# Swaps in a minibinder against an RTX toxin-activating acyltransferase

The target is an RTX toxin-activating lysine-acyltransferase from Pseudomonadota, or possibly one domain of it. Its site joins a helical surface bearing tyrosine, glutamine and histidine to loops rich in acidic side chains.

Target sequence: MSYIRETIRGKDEWTVYEQIGFAVSCMLYNRNYSLYPVLTIQYWTEYAIQHNQIKFLFDSRGFPLAYITWAYLEADTEARLLRDPEFRLHPSEWNEDGRIWILDFCCKPGFGRKVIDYLIQLQPWGEGEVRWLSRRKKIVTYIPERLHKT

Starting binder, 93 residues: MSYLKLDKNISYEEALKKLEKYVKSVGEHSKLANIILREVKKGELTKEEGLEYRDKLFEDLEKQKPYIPPEKMYYLLYYFHKIIKKMKSKKKQ

Computed backbone of the complex, before any changes:
Amino acid sequence: MSYIRETIRGKDEWTVYEQIGFAVSCMLYNRNYSLYPVLTIQYWTEYAIQHNQIKFLFDSRGFPLAYITWAYLEADTEARLLRDPEFRLHPSEWNEDGRIWILDFCCKPGFGRKVIDYLIQLQPWGEGEVRWLSRRKKIVTYIPERLHKT
Amino acid sequence: MSYLKLDKNISYEEALKKLEKYVKSVGEHSKLANIILREVKKGELTKEEGLEYRDKLFEDLEKQKPYIPPEKMYYLLYYFHKIIKKMKSKKKQ
Repeated sequence: MSYIRETIRGKDEWTVYEQIGFAVSCMLYNRNYSLYPVLTIQYWTEYAIQHNQIKFLFDSRGFPLAYITWAYLEADTEARLLRDPEFRLHPSEWNEDGRIWILDFCCKPGFGRKVIDYLIQLQPWGEGEVRWLSRRKKIVTYIPERLHKT
Repeated sequence: MSYLKLDKNISYEEALKKLEKYVKSVGEHSKLANIILREVKKGELTKEEGLEYRDKLFEDLEKQKPYIPPEKMYYLLYYFHKIIKKMKSKKKQ
């Protein structure tokens, strides 16, 4: 049985408040995240939860291990993401008919690579090219092997 | 599970029907939503004006949060933004 789990005792449906609890638990493992204002939950994490564009992972004992959020951005929203240092995604912009962008990844320290490898294989955001911004604000693109060979 | 079901490939006409539906569902709590629907039907808004209305509508609906289920707010804002995407931009030099 793998260390990483997608459910707790077979349960894979949670209320908004349960999901906020999972997200906060993940954030509290990390000094940077734990110092964010509580309002970050409202205007960032909750939007992802309401759109079902967040994936939670748990350890073998059922404790929250990580979350990842994504959005589907049309070109105009994508341009704002890249150009505006004060960028904040509006609730209406989370699920456009556009490119897949990972917006947030929060993971228990020491498990990041393992969790990322798991999520890339799982592709909870759907099939297709996915992008994110590195810590140095460079666009990183992952293209699934299947799409490379079309 | 009560997750949003958003129609990404929606026509302008269908998006307008959705907008009317959700404005009606929140109309007793938001005069701004009704004003926006009238302005959209006039067909004279620019994309920039539409985005300003969207932001003001979001602020207004957030104040009404105890009386408006969150999913109705998200549906309303989503379909309004779909319509905004079809508006003409203000011409720039």

The binder's N-terminal loop and third and fourth helices meet the target mainly at Tyr47 to Asn52, His90 to Asp97, Glu74 and Asp76. All structures and outcomes here come from a structural model and are plausible predictions that no measurement confirms. Each round makes one or more swaps in the reference, meaning the best design so far.

## Round 1. Position 78

Swapping tyrosine 78 to asparagine, in the binder's fourth helix, is predicted to improve binding. The tyrosine only grazes target Ser92 and Asn95, whereas asparagine hydrogen-bonds to target His51, so a compact polar group seems to fit better. Binder Asn9 and His81 also gain hydrogen bonds, while Lys8 loses some packing. This design becomes the reference.

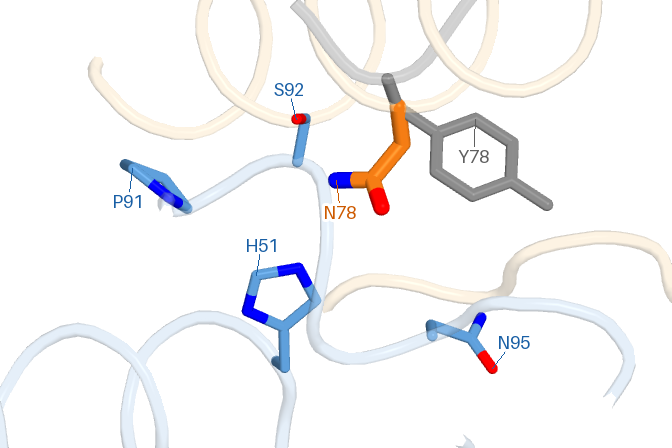
Tyrosine 78 (gray) to asparagine (orange), with target His51, Pro91, Ser92 and Asn95 in blue. Throughout, dashed lines are the polar contacts of just the one model drawn; some don't hold up in repeat predictions, and the text doesn't count them.

## Round 2. Position 8

Changing lysine 8 to arginine, in the N-terminal loop, leaves predicted binding about the same. Lysine rests on target Tyr72 and hydrogen-bonds to Asn95 and the Glu96 backbone. Arginine lies against all three and Asp97, suggesting that either long, positive side chain serves. The reference keeps lysine.

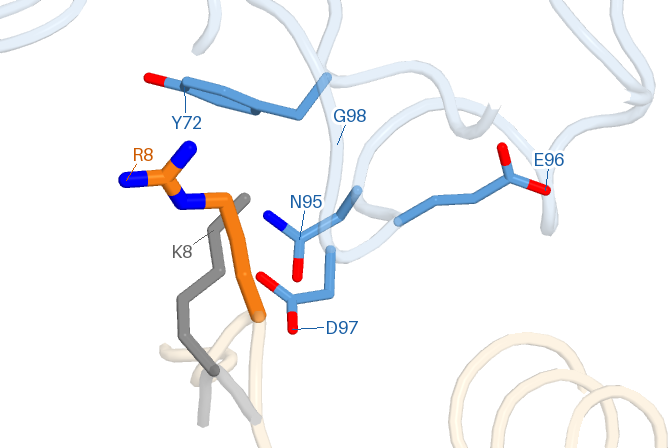
Lysine 8 to arginine, beside target Tyr72, Asn95, Glu96 and Asp97.

## Round 3. Positions 8, 55 and 58

Together, lysine 8 to aspartate, aspartate 55 to asparagine and phenylalanine 58 to valine give a far poorer predicted binder. In the reference's third helix, Phe58 covers target Tyr47, His90 and Pro91, and Asp55 hardly reaches His90. The variant cannot be placed reliably, so its contacts are unknown and no single swap takes the blame.

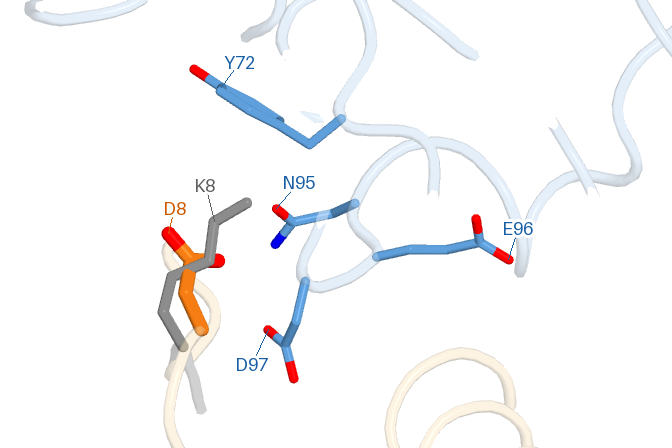
Lysine 8 to aspartate, overlaid on the reference pose near target Tyr72, Asn95, Glu96 and Asp97.

## Round 4. Position 54

With arginine 54 to leucine, in the third helix, the design is predicted to bind far worse. Arginine lies against target His90, hydrogen-bonds to Ser92 and forms a salt bridge with Glu93. Leucine can make neither polar link, which may be why no dependable complex emerges.

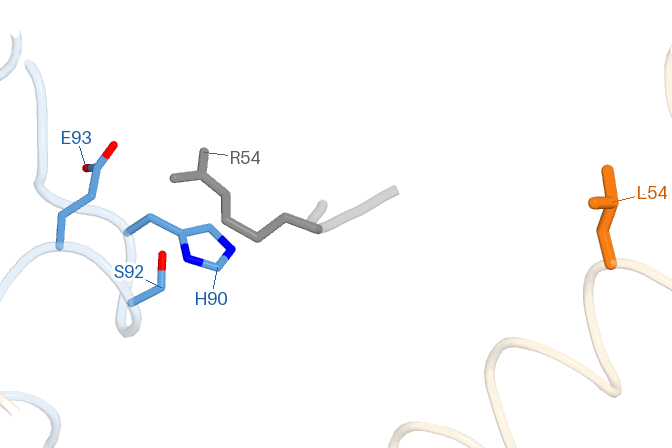
Arginine 54 to leucine, overlaid on the reference pose near target His90, Ser92 and Glu93.

## Round 5. Position 4

The loop swap leucine 4 to tyrosine is predicted to impair binding. Leucine nestles against target Gln50 and His51, which tyrosine only skims, and binder Asn78 loses its hydrogen bond to His51. The larger ring probably fits this helical surface less well.

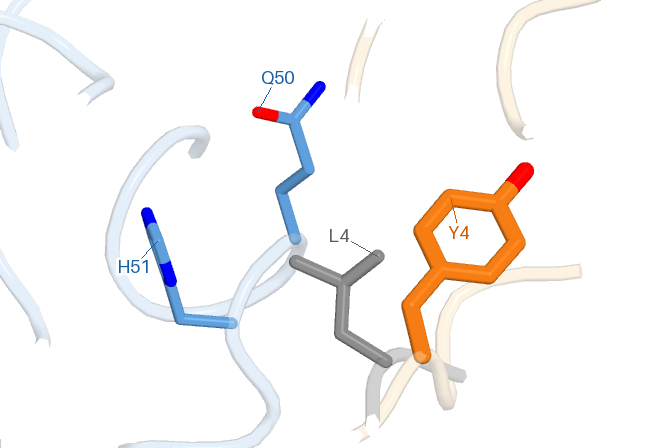
Leucine 4 to tyrosine, with target Gln50 and His51.

## Round 6. Position 8

On its own, lysine 8 to aspartate is far inferior by the score. Lysine's hydrogen bonds and its contact with target Tyr72 give way to a negative charge near target Asp97. Repulsion is a likely contributor, and this swap could account for much of the loss in round 3.

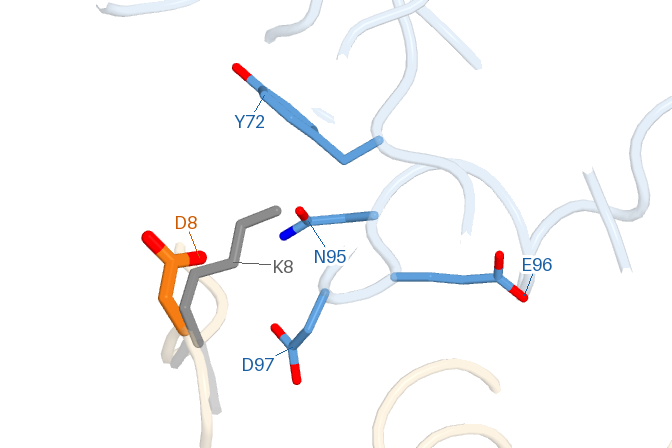
Lysine 8 to aspartate, among target Tyr72, Asn95, Glu96 and Asp97.

## Round 7. Position 8

Swapping lysine 8 to tyrosine yields a poorer predicted binder. Tyrosine still hydrogen-bonds to target Asn95 but gives up Tyr72 and the Glu96 backbone. That bond apparently cannot stand in for a flexible, positive side chain beside an acidic loop.

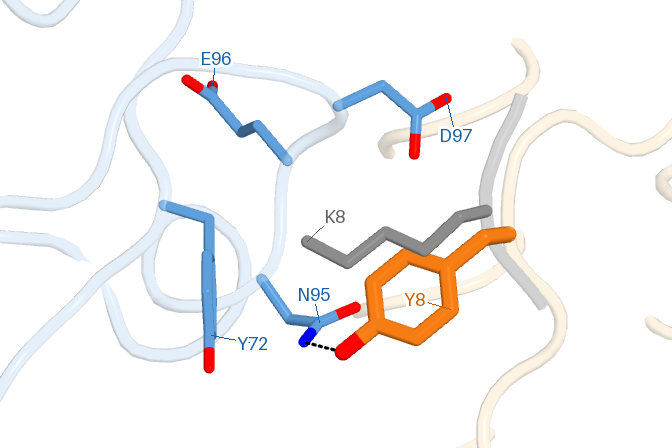
Lysine 8 to tyrosine, near target Tyr72, Asn95, Glu96 and Asp97.

## Round 8. Position 58

By the score, phenylalanine 58 to tyrosine is level with the reference. The ring stays against target His90 and Pro91, while packing with target Tyr47 becomes a hydrogen bond. The hydroxyl seems tolerated without adding much, and phenylalanine stays.

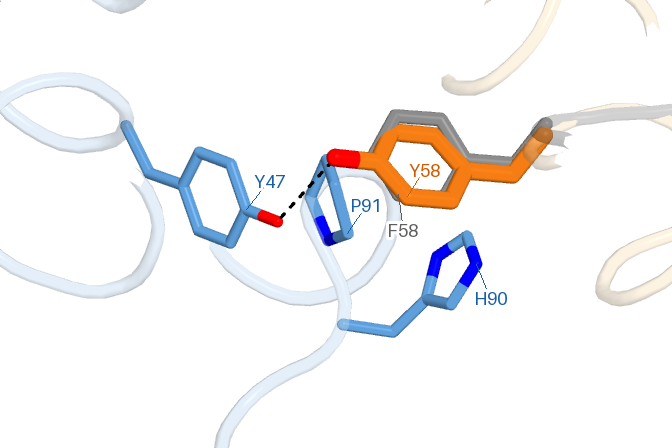
Phenylalanine 58 to tyrosine, with target Tyr47, His90 and Pro91.

## Round 9. Position 82

In the fourth helix, lysine 82 to glutamate is predicted to impair binding severely. Lysine hydrogen-bonds to the backbone of target Asn95 and pairs with Asp97. The model finds no convincing placement for the variant, plausibly because the acidic loop repels glutamate.

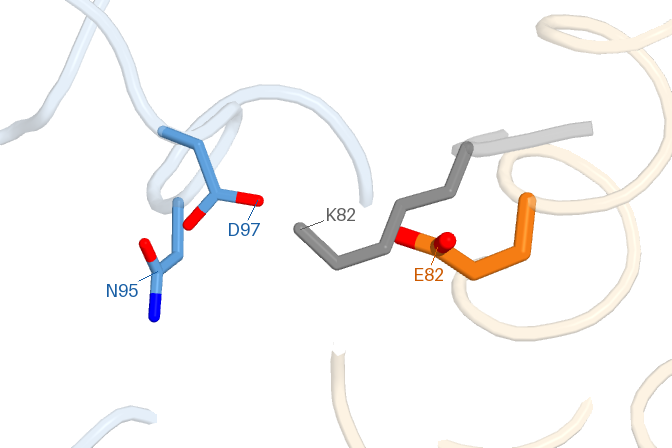
Lysine 82 to glutamate, beside target Asn95 and Asp97.

## Round 10. Positions 8, 54 and 58

Combining lysine 8 to alanine, arginine 54 to glycine and phenylalanine 58 to valine produces a design predicted to bind far worse. The swaps strip away positive charges and the ring over target His90 and Pro91, and the binder's position becomes uncertain. Their shares cannot be separated, though positions 8 and 54 are each sensitive alone.

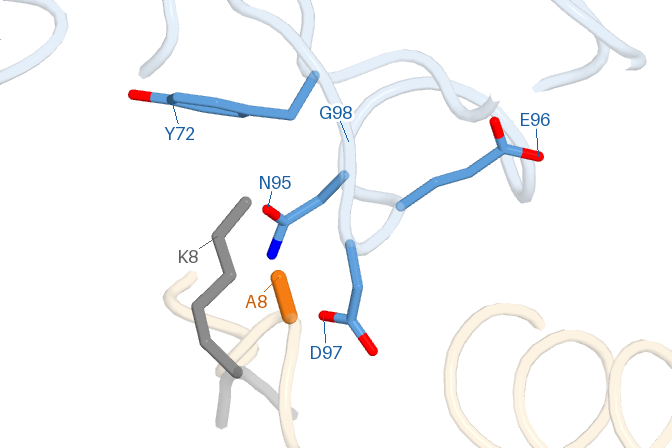
Lysine 8 to alanine, overlaid on the reference pose near target Tyr72, Asn95, Glu96 and Asp97.

## Round 11. Positions 4, 58 and 85

The set of leucine 4 to phenylalanine, phenylalanine 58 to methionine and lysine 85 to isoleucine is inferior by the score. Binder Phe4 gains a backbone hydrogen bond with target Gln50 but leaves His51, and Met58 misses target Tyr47. Ile85 forfeits salt bridges to target Glu74, Asp76 and Glu96, although binder Lys47 takes over the first two. Binder Lys8 also loses its hydrogen bonds, so the cause remains open.

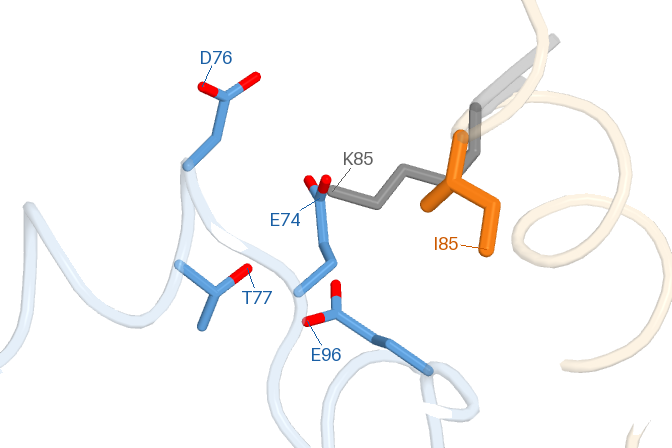
Lysine 85 to isoleucine, with target Glu74, Asp76, Thr77 and Glu96.

## Round 12. Position 6

Changing leucine 6 to valine makes a better predicted binder. Leucine leans on target Asn95, whereas valine hydrogen-bonds to it through its own backbone. Binder Met1 settles onto target Thr15, Val16 and Ile49, while binder Lys8 and Asn9 lose hydrogen bonds. The shorter side chain may let the whole loop reseat. This design is the new reference.

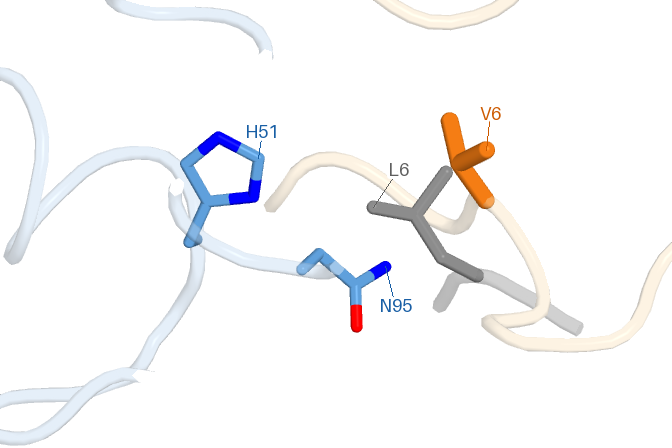
Leucine 6 to valine, near target His51 and Asn95.

## Round 13. Position 8

The swap lysine 8 to asparagine is predicted to impair binding greatly. Lysine now lies along target Tyr72, Asn95, Glu96 and Asp97, while asparagine scarcely reaches the last three. Binder Met1 also loses its new packing, suggesting that a short, neutral residue here unsettles the loop.

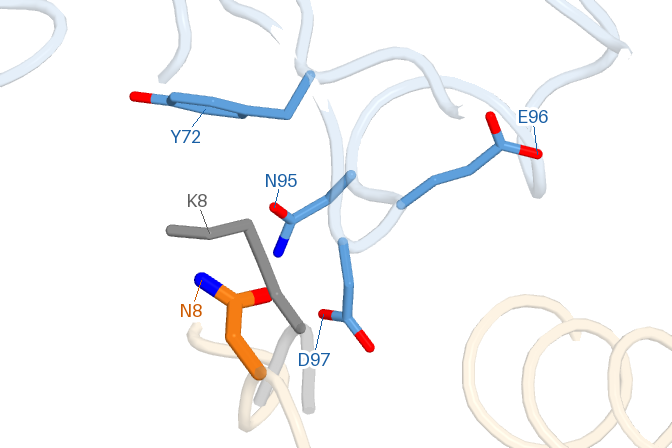
Lysine 8 to asparagine, beside target Tyr72, Asn95, Glu96 and Asp97.

## Round 14. Position 85

Swapping lysine 85 to leucine, in the fourth helix, makes little difference to predicted binding. Leucine touches target Glu74 and Glu96 without lysine's salt bridges. Binder Lys47 again pairs with target Glu74 and Asp76, which may compensate. The reference is unchanged.

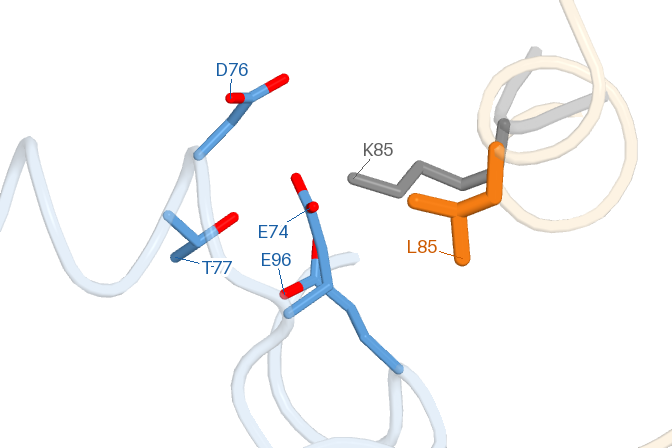
Lysine 85 to leucine, with target Glu74, Asp76, Thr77 and Glu96.

## Round 15. Position 77

With leucine 77 to phenylalanine, also in the fourth helix, the design is a far poorer predicted binder. Leucine sits against target His90, but the ring only brushes His90 and Ser92. Binder Met1 loses packing too, so the added bulk may shift the binder more widely.

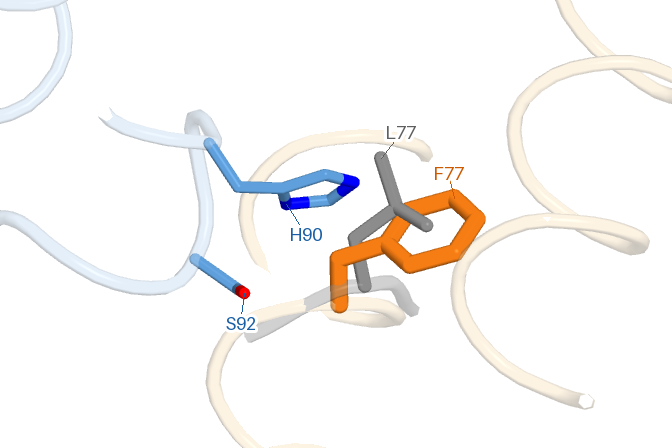
Leucine 77 to phenylalanine, near target His90 and Ser92.

## Round 16. Positions 9, 67 and 70

Together, asparagine 9 to lysine, tyrosine 67 to proline and proline 70 to lysine are superior by the score. Binder Lys9 lies against target Asp97, which asparagine hardly meets. Position 70, previously without lasting contact, forms a salt bridge from the fourth helix to target Glu46. Loop position 67 has no stable target contact either way. Added positive charge may help, but no swap is isolated. All three are carried forward.

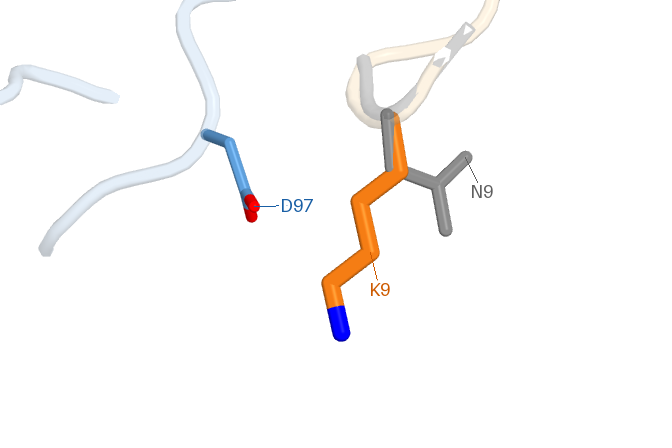
Asparagine 9 to lysine, beside target Asp97.

## The resulting design

The round 16 design is the best overall and is predicted to bind far better than the start, with a confidently modelled interface. It carries Val6, Lys9, Pro67, Lys70 and Asn78.

Final sequence: MSYLKVDKKISYEEALKKLEKYVKSVGEHSKLANIILREVKKGELTKEEGLEYRDKLFEDLEKQKPPIPKEKMYYLLNYFHKIIKKMKSKKKQ

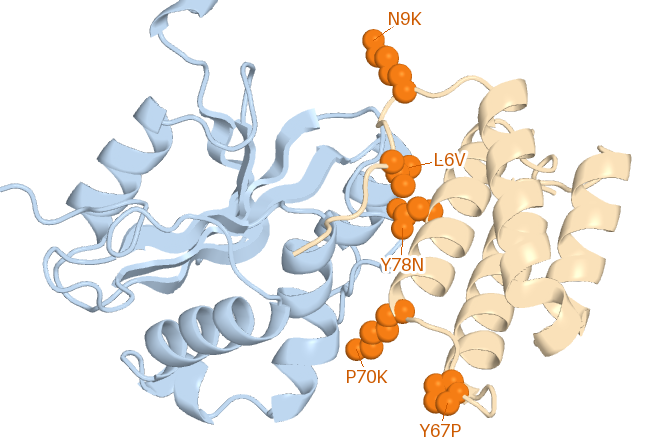
The final complex, with the target pale blue, the binder pale orange and side chains that differ from the start as orange spheres.

## What this target wants from a binder

The predictions favor long, positive side chains facing the target's acidic loop: lysine or arginine at binder position 8, arginine at 54 and lysine at 82. Lysines at 9 and 70 fit this pattern, though their support comes only from a combined swap. The charge at 85 appears dispensable when binder Lys47 can substitute.

For packing, they favor leucine at 4 against target Gln50 and His51, leucine at 77 against His90, and phenylalanine or tyrosine at 58 over His90 and Pro91. Smaller residues are preferred at 6 and 78, namely valine and asparagine, although Asn78 ends up against target Ser92 without its earlier bond to His51.

The predictions argue against acidic residues at 8 or 82, neutral replacements at 8 or 54, and aromatic rings in place of the leucines at 4 and 77.